# Substitutions in a helical minibinder against a GIY-YIG nuclease family protein

The site poses a mixed chemical problem. Greasy side chains, including tryptophans, methionines and a proline, offer surface to cover, but exposed loop backbone and charged residues lie among them and need polar partners. A binder must satisfy both at once. The target is a GIY-YIG nuclease family protein from Cellulomonas rhizosphaerae, and the binder is a minibinder of 63 residues.

Target sequence: MPLCKYHGVSAWRGMSDELAAASAKPGDWLVTAEQALVMLPALKPMTLRVWTFRGRLTSAEQTPQGRALYWLSDIDALMRGDVPTKTPQTPRPGVVYYARMRDGLIKIGYTADLYTRIRALRIRQDAVLATEPGGRDLEILRHAQFGAIRHGKTEDFDAVDELLGHVAAVRDEYGPPVITPRRAISA

Starting binder sequence: SYKAEIVAEAIDKARTFAQYKPNEKQIEKFLAMMKDMFLSNGFSEAEAQKNADDLRELIKKLQ

Co-folded model of the target and the binder:
């Protein structure tokens, strides 16, 4: 047990890990996903998978076998609706998407999970015309860029040549939209 | 001692765990994991089993 690990970290490591970290700071442990589910019965396995897939929960270390270890306090924080403080989040970059809606307008939106978004919008996958990597800042920029053809304060825009040309250029640059089920992404 | 601190941490985790109103299957999984934790921290088999039994009684009392 390295002394400097003990002095620097107040943590219990998981069952397969070194003893050194477990006792220096009461109340926080490094755990695998499986161990977290045992310790926190209200935590659903799918919730934990979604958090890790979307980068809301980030591993602090790994076991020698390569299994991710998380601070239990980070998991507790997310269960309370708070932001983890021990290991910074690594949010997956989302996409800005362009979708032809049933009323003929083009929706310009942001999502971290395009598959779930199009199902919530009740549109066909082929209605998604283009995507580009970006977050909410890019979405806001695009809404301002096409503000003159925006319908009120909605995310819907007239499908005029200027916008359709932009959509085609985005598609040319980034390729056809990739829409995969959540399970395929987590694999 | 470090063993006493490990027991204190285990008691703290068991108090939190009990608040979830776990069923018997969940309790036994938790205690098995805690026993493994004690063994990994230098407790003997007898000590680890005694600690797990004490935690069982604590969880039952807190429900």
């Amino acid at each position: 047990m390295p002394l400097c690990k003990y002095h620097g970290v107040s943590a219990w490591r998981g069952m397969s890990d070194e003893l050194a970290a477990a006792s220096a700071k009461p109340g926080d442990w490094l755990v695998t996903a499986e161990q977290a589910l045992v310790m926190l019965p209200a935590l659903k396995p799918m919730t934990l998978r979604v958090w890790t897939f979307r980068g809301r929960l980030t591993s602090a270390e790994q076991t020698p076998q390569g299994r991710a270890l998380y601070w239990l306090s980070d998991i507790d924080a997310l269960m309370r609706g708070d932001v983890p403080t021990k290991t910074p989040q690594t949010p997956r970059p989302g996409v800005v998407y362009y979708a032809r809606m049933r009323d003929g307008l083009i929706k310009i939106g942001y999502t971290a999970d395009l598959y779930t978004r199009i199902r919530a919008l009740r549109i066909r996958q082929d209605a998604v015309l283009a995507t580009e990597p970006g977050g909410r800042d890019l979405e806001i920029l695009r809404h301002a860029q096409f503000g003159a053809i925006r319908h009120g304060k909605t995310e819907d825009f007239d499908a005029v040549d200027e916008l359709l040309g932009h959509v085609a250029a985005v598609r040319d640059e980034y390729g056809p939209p990739v829409i995969t089920p959540r399970r395929a992404i987590s694999a | 001692s470090y063993k006493a601190e490990i027991v204190a941490e285990a008691i703290d985790k068991a108090r939190t765990f009990a608040q979830y109103k776990p069923n018997e299957k969940q309790i036994e999984k938790f205690l098995a994991m805690m026993k493994d934790m004690f063994l990994s921290n230098g407790f003997s088999e007898a000590e680890a089993q005694k600690n797990a039994d004490d935690l069982r009684e604590l969880i039952k009392k807190l429900q």

Every structure here is a computed model, and every verdict on binding comes from predicted interface quality, not from a measured affinity.

In the starting model, helices 1 and 2 of the binder face the target. On helix 1, binder Glu9 hydrogen-bonds to target Trp29, Lys13 hydrogen-bonds to the backbone of target Gly27, and Phe17 and Tyr20 lie against target Pro41. On helix 2, binder Met33 covers target Gln35, Val38 and Met39, while Met34 meets Trp29 and Met37 meets Trp12. This design is the first template.

## Trial 1: positions 2 and 17

The substitutions are tyrosine 2 to arginine and phenylalanine 17 to histidine, both on helix 1. The double variant is predicted to bind more tightly than the starting design, and it becomes the template. Residue 2 touches nothing steadily before or after. Phe17 rests on target Pro41; His17 keeps that contact and adds side-chain hydrogen bonds to the backbone of Val38 and Met39. The pose shifts, and binder Tyr20 gains a hydrogen bond to Asp76. A plausible reason is that histidine, aromatic but also polar, serves both the proline and the exposed backbone.

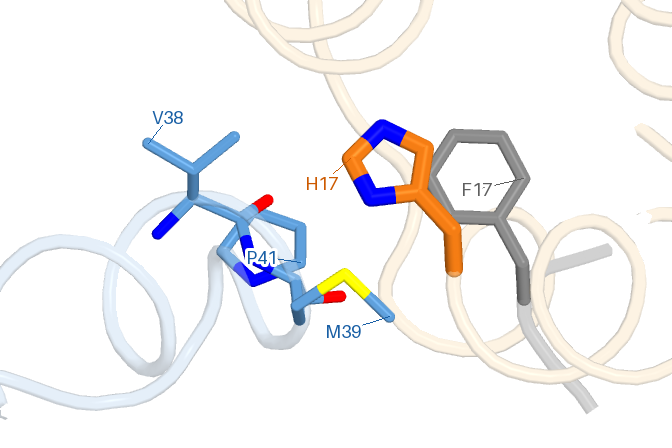
Phenylalanine 17 to histidine, with the old side chain in gray, the new one in orange and target residues Val38, Met39 and Pro41 in blue. Here and below, any dashes link polar atoms that lie close in one sampled model; the description keeps to bonds found in a majority of the models.

## Trial 2: positions 5 and 20

Glutamate 5 becomes proline and tyrosine 20 becomes leucine, both on helix 1. This pair is predicted to bind far more weakly, so the template stands. Glu5 has no steady contact, whereas Tyr20 covers target Leu40, Pro41, Ala42 and Met79 and hydrogen-bonds to Asp76. The variant yields no reliable model of the complex, so its new contacts are unknown. Leucine cannot form the tyrosine's side-chain hydrogen bond, which may contribute, but proline within a helix could be equally to blame.

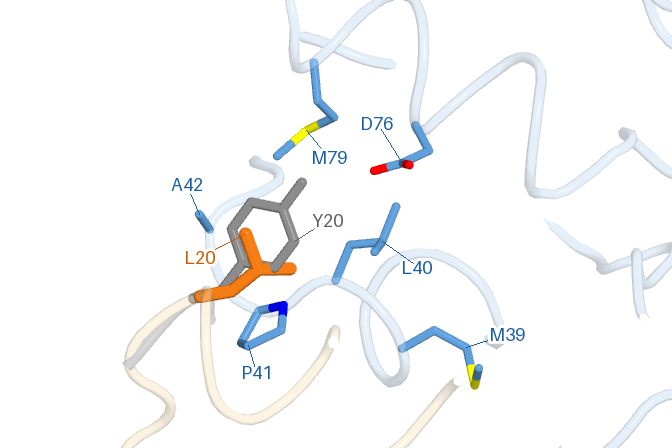
Tyrosine 20 to leucine, laid onto the earlier design's pose, with target residues Met39, Leu40, Pro41, Ala42, Asp76 and Met79.

## Trial 3: positions 13 and 22

The substitutions are lysine 13 to glutamate on helix 1 and proline 22 to glycine in the loop between the helices. The result is expected to be a far weaker binder, and the template is kept. Lys13 hydrogen-bonds to the backbone of target Gly27 and lies along Trp29, Met39 and Leu72; Pro22 touches Pro41. No trustworthy pose emerges for the variant. Reversing the charge at 13 probably costs the lysine's hydrogen bond, though the loop change is not tested separately.

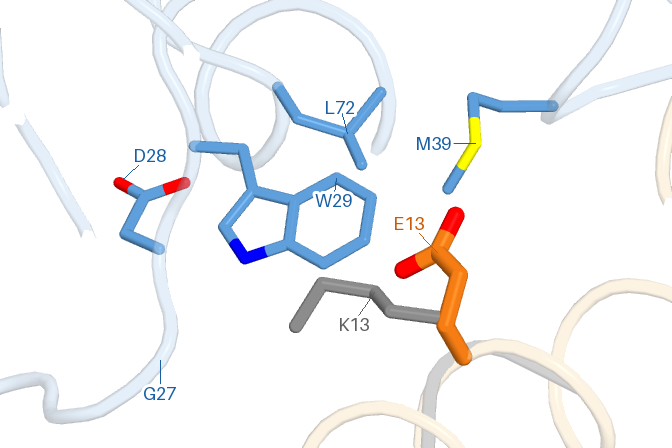
Lysine 13 to glutamate, laid onto the earlier design's pose, with target residues Gly27, Asp28, Trp29, Met39 and Leu72.

## Trial 4: positions 5 and 10

Glutamate 5 changes to aspartate and alanine 10 to lysine, both on helix 1. The variant is predicted to bind far more weakly than the template, which is retained. Neither original residue has a steady target contact, and the new complex is not modelled with confidence. The contacts therefore do not explain the size of this drop.

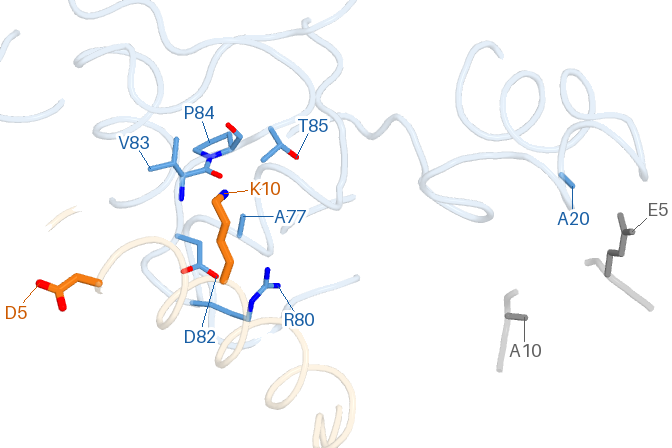
Alanine 10 to lysine and glutamate 5 to aspartate, laid onto the earlier design's pose, with target residues Ala20, Ala77, Arg80, Asp82, Val83, Pro84 and Thr85.

## Trial 5: positions 1 and 37

Serine 1, at the binder's start, becomes tyrosine, and methionine 37 on helix 2 becomes glycine. Together they are expected to make a weaker binder, so neither is carried forward. Residue 1 makes no steady contact in either form. Met37 covers target Trp12 and Trp29, and Gly37 reaches neither. The likely reason is simple: glycine has no side chain with which to cover the tryptophans.

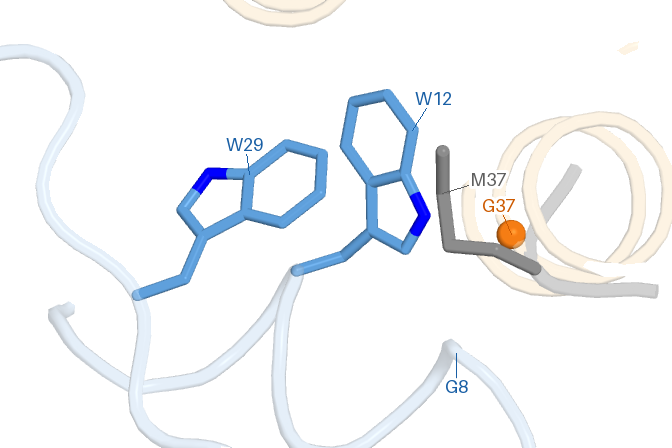
Methionine 37 to glycine, with target residues Gly8, Trp12 and Trp29.

## Trial 6: positions 26 and 36

Both substitutions fall on helix 2: glutamine 26 to leucine and aspartate 36 to leucine. Predicted binding is far weaker, and the template does not change. Gln26 sits against target Pro41, while Asp36 has no steady contact. The model of the variant is too uncertain to read. Leucine could in principle also meet a proline, so the known contacts leave this result unexplained.

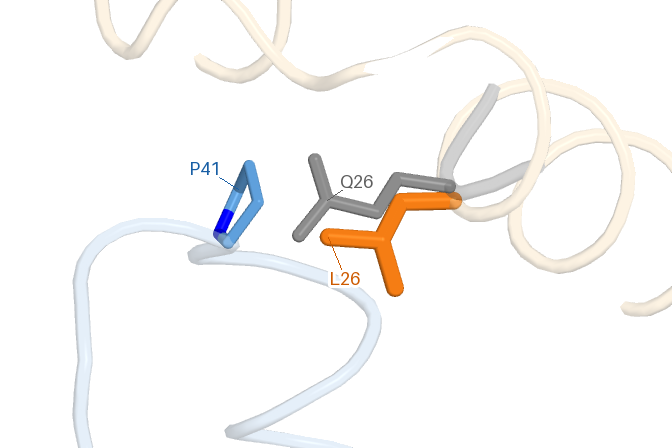
Glutamine 26 to leucine, laid onto the earlier design's pose, with target residue Pro41.

## Trial 7: positions 9 and 40

Here glutamate 9 on helix 1 becomes glutamine, and serine 40 on helix 2 becomes alanine. The variant is predicted to bind about as tightly as the template, which stays in place. Glu9 touches target Pro26, Gly27 and Trp29 and hydrogen-bonds to the Gly27 backbone. Gln9 keeps Gly27 and Trp29 but loses Pro26 and the hydrogen bond. Ser40 gives up only a marginal contact with Lys5. Glutamine's retained polarity may help position 9 tolerate the change.

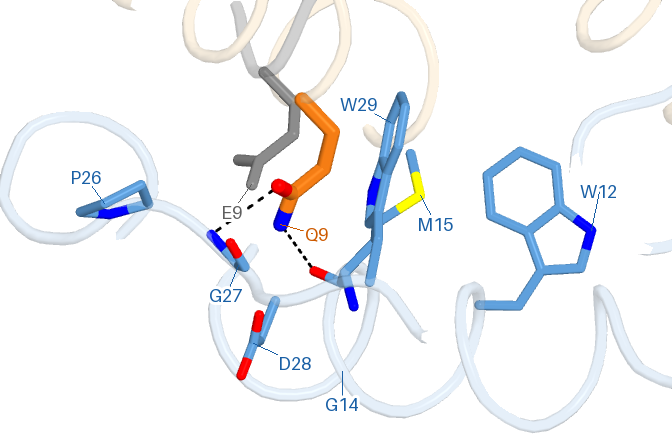
Glutamate 9 to glutamine, with target residues Trp12, Gly14, Met15, Pro26, Gly27, Asp28 and Trp29.

## Trial 8: positions 16 and 33

Threonine 16 on helix 1 changes to isoleucine, and methionine 33 on helix 2 to valine. This is expected to be a far weaker binder; the template remains. Thr16 only grazes target Leu40, and Ile16 adds an equally slight touch on Asp76. Met33 spans Gln35, Val38 and Met39, but Val33 keeps only Val38. Binder His17 also loses its hydrogen bond to the Val38 backbone. Valine's smaller side chain probably covers too little, although the pair does not isolate it.

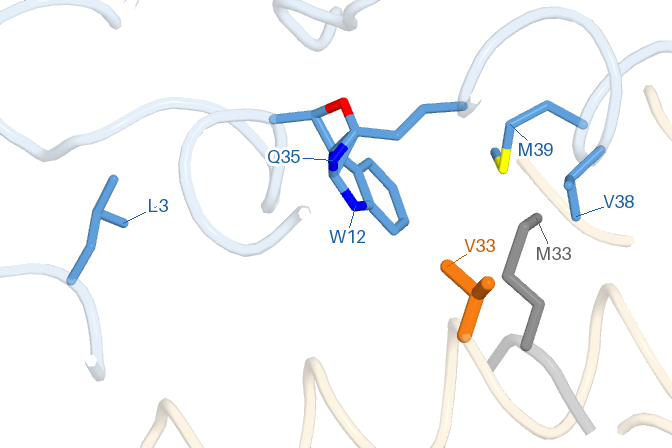
Methionine 33 to valine, with target residues Leu3, Trp12, Gln35, Val38 and Met39.

## Trial 9: positions 9 and 33

The substitutions are glutamate 9 to leucine on helix 1 and methionine 33 to phenylalanine on helix 2. The pair is predicted to bind far more weakly, leaving the template as it was. Leu9 still touches target Gly27 and Trp29 but loses Pro26 and the backbone hydrogen bond. Phe33 keeps all of methionine's contacts and adds Trp29, so contact number alone is a poor guide. Loss of polarity at position 9 is one possible cause; the bulkier ring at 33 cannot be excluded.

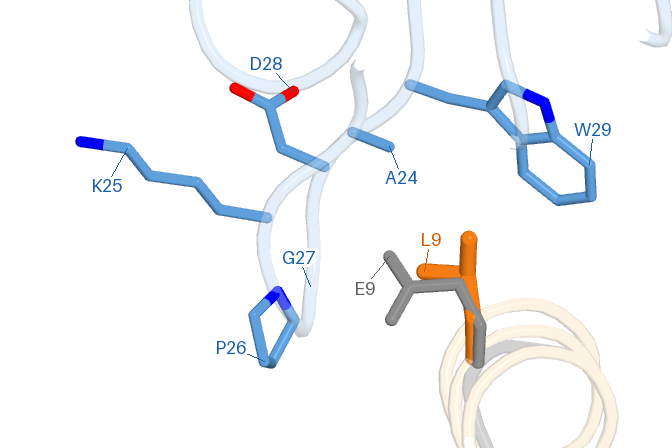
Glutamate 9 to leucine, with the old binder laid onto the new pose and target residues Ala24, Lys25, Pro26, Gly27, Asp28 and Trp29.

## Trial 10: positions 9 and 34

Glutamate 9 becomes methionine, and methionine 34 on helix 2 becomes asparagine. Again the variant is expected to be a far weaker binder, and the template holds. Glu9 has its Gly27 backbone hydrogen bond, and Met34 lies against target Trp29. The variant's pose is not dependable. Both changes mismatch polarity, placing a greasy residue near exposed backbone and a polar one against a tryptophan, which may explain the loss without dividing the blame.

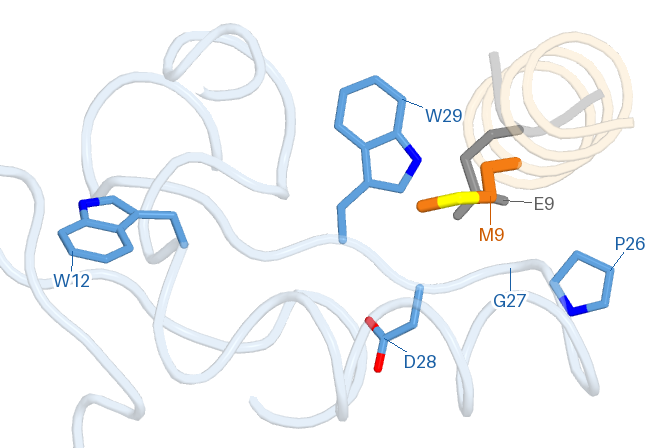
Glutamate 9 to methionine, with target residues Trp12, Pro26, Gly27, Asp28 and Trp29.

## Trial 11: positions 5 and 13

On helix 1, glutamate 5 changes to tyrosine and lysine 13 to arginine. The variant is predicted to bind more weakly than the template, which is kept. Tyr5 gains contact with target Ala20. Arg13 keeps Trp29, Met39 and Leu72 and forms a salt bridge with Asp76, but gives up the hydrogen bond to the Gly27 backbone. Binder Tyr20 loses its own hydrogen bond to Asp76. Arginine probably competes for that acid, so the new salt bridge replaces interactions instead of simply adding one.

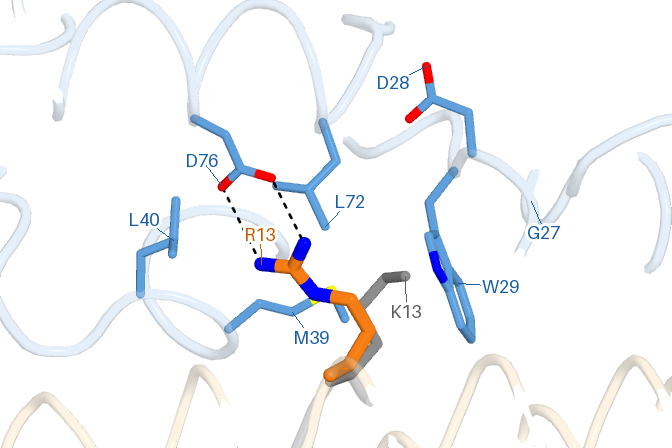
Lysine 13 to arginine, with target residues Gly27, Asp28, Trp29, Met39, Leu40, Leu72 and Asp76.

## Trial 12: positions 5 and 9

Glutamate 5 becomes phenylalanine and glutamate 9 becomes aspartate, both on helix 1. The pair is predicted to bind more tightly and becomes the new template. Phe5 finds target Ala20 and Pro26, where Glu5 had no steady contact. Asp9 retains Pro26, Trp29 and the hydrogen bond to the Gly27 backbone. The added greasy surface at 5 is a reasonable explanation, but the two changes are not separated.

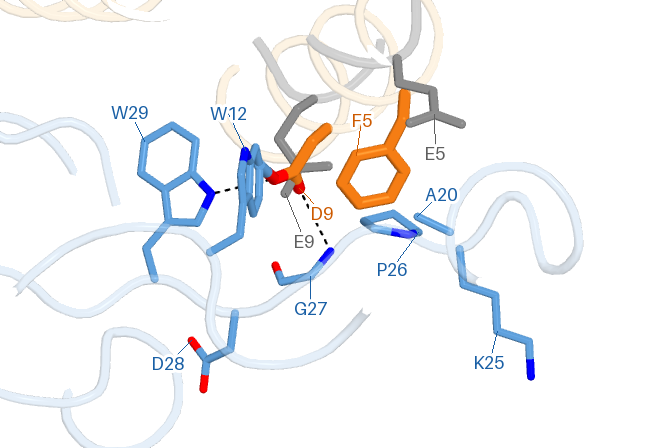
Glutamate 9 to aspartate and glutamate 5 to phenylalanine, with target residues Trp12, Ala20, Lys25, Pro26, Gly27, Asp28 and Trp29.

## Trial 13: positions 5 and 16

Phenylalanine 5 changes to tyrosine and threonine 16 to serine, both on helix 1. Together they are expected to give a weaker binder, so the template is unchanged. Phe5 sits firmly against target Ala20 and Pro26; Tyr5 makes only marginal contact with Trp12, Ala20 and Gly27. Ser16 loses threonine's slight touch on Leu40. Tyrosine's extra polar group may suit this greasy patch less well.

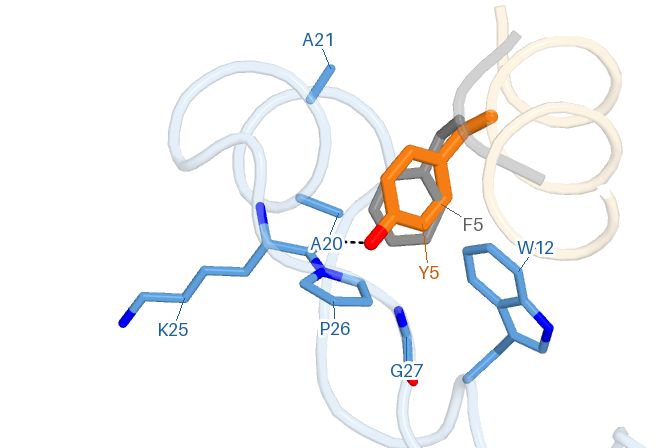
Phenylalanine 5 to tyrosine, with target residues Trp12, Ala20, Ala21, Lys25, Pro26 and Gly27.

## Trial 14: positions 13 and 20

Lysine 13 becomes valine and tyrosine 20 becomes phenylalanine, again on helix 1. Predicted binding falls far below that of the template, which remains. Val13 touches target Leu3, Trp29 and Met39 but lacks the hydrogen bond to the Gly27 backbone. Phe20 keeps Leu40 and Pro41, loses Ala42 and Met79, and meets Asp76 without a hydrogen bond. Both new side chains lack the polar group of the old ones, a likely shared cause.

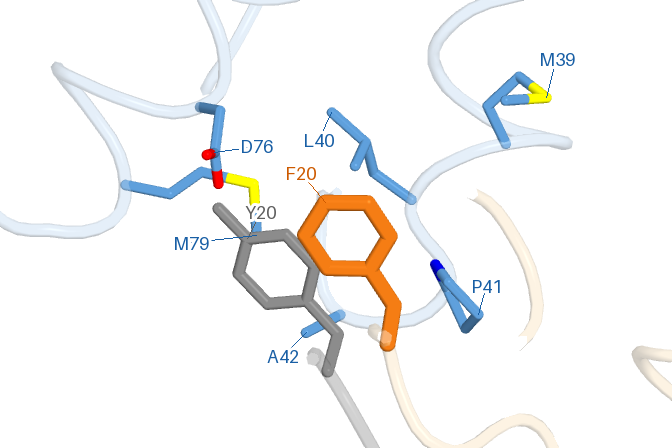
Tyrosine 20 to phenylalanine, with target residues Met39, Leu40, Pro41, Ala42, Asp76 and Met79.

## Trial 15: positions 16 and 40

Threonine 16 on helix 1 becomes leucine, and serine 40 on helix 2 becomes alanine. The variant is predicted to bind more tightly than the template and replaces it. Thr16 only brushes target Leu40, while Leu16 settles against both Leu40 and Leu72. Residue 40 has no steady contact in either form, and Phe5 loses its contact with Ala20. Leucine's larger greasy side chain probably suits its two leucine neighbours.

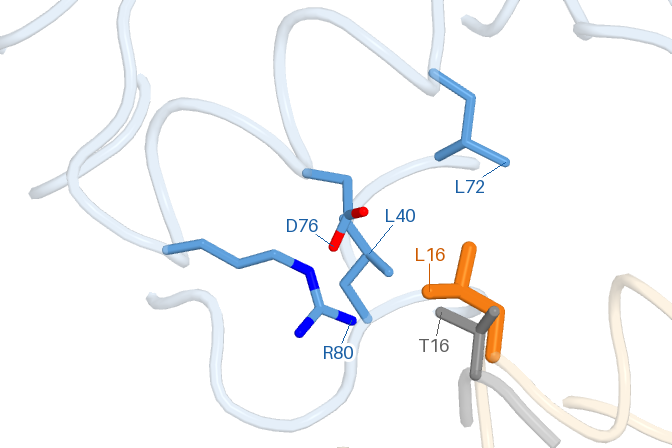
Threonine 16 to leucine, with target residues Leu40, Leu72, Asp76 and Arg80.

## The overall best design

The design from Trial 15 is the overall best, and it is predicted to bind far more tightly than the starting design. It carries Arg2, Phe5, Asp9, Leu16, His17 and Ala40.

Final binder sequence: SRKAFIVADAIDKARLHAQYKPNEKQIEKFLAMMKDMFLANGFSEAEAQKNADDLRELIKKLQ

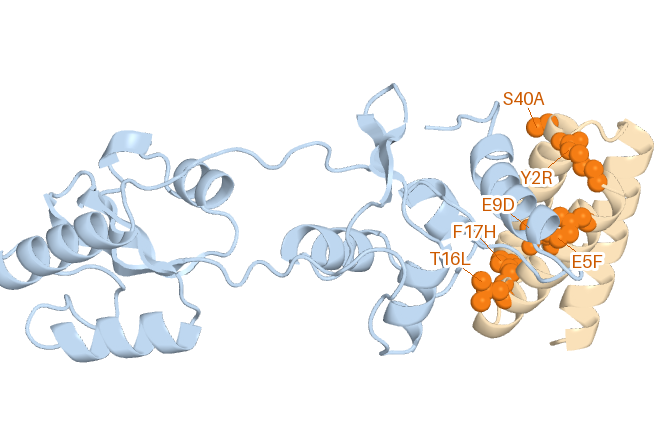
The whole final complex, with the target in pale blue, the binder in pale orange and the side chains that differ from the start as orange spheres.

## What this target wants from a binder

The predictions favor a greasy interface with polar groups at a few defined points. On binder helix 1, position 13 favors lysine, which pairs with the Gly27 backbone; glutamate, arginine and valine all fare worse, each alongside another change. Position 20 favors tyrosine, which combines broad packing with a hydrogen bond to Asp76. Position 17 accepts histidine well, and position 16 favors leucine over threonine. Position 9 appears to want a short polar or acidic side chain: aspartate appears in the best design and glutamine is tolerated, while leucine and methionine accompany large losses. At position 5, phenylalanine looks better than tyrosine.

On helix 2, methionines at 33, 34 and 37 cover the target's tryptophans and the Val38 and Met39 patch, and every replacement tried coincides with a loss. What to avoid is trading a polar anchor for grease, shrinking a methionine, or counting contacts as proof of improvement. Because the substitutions come in pairs, these remain leanings of the predictions, not isolated effects.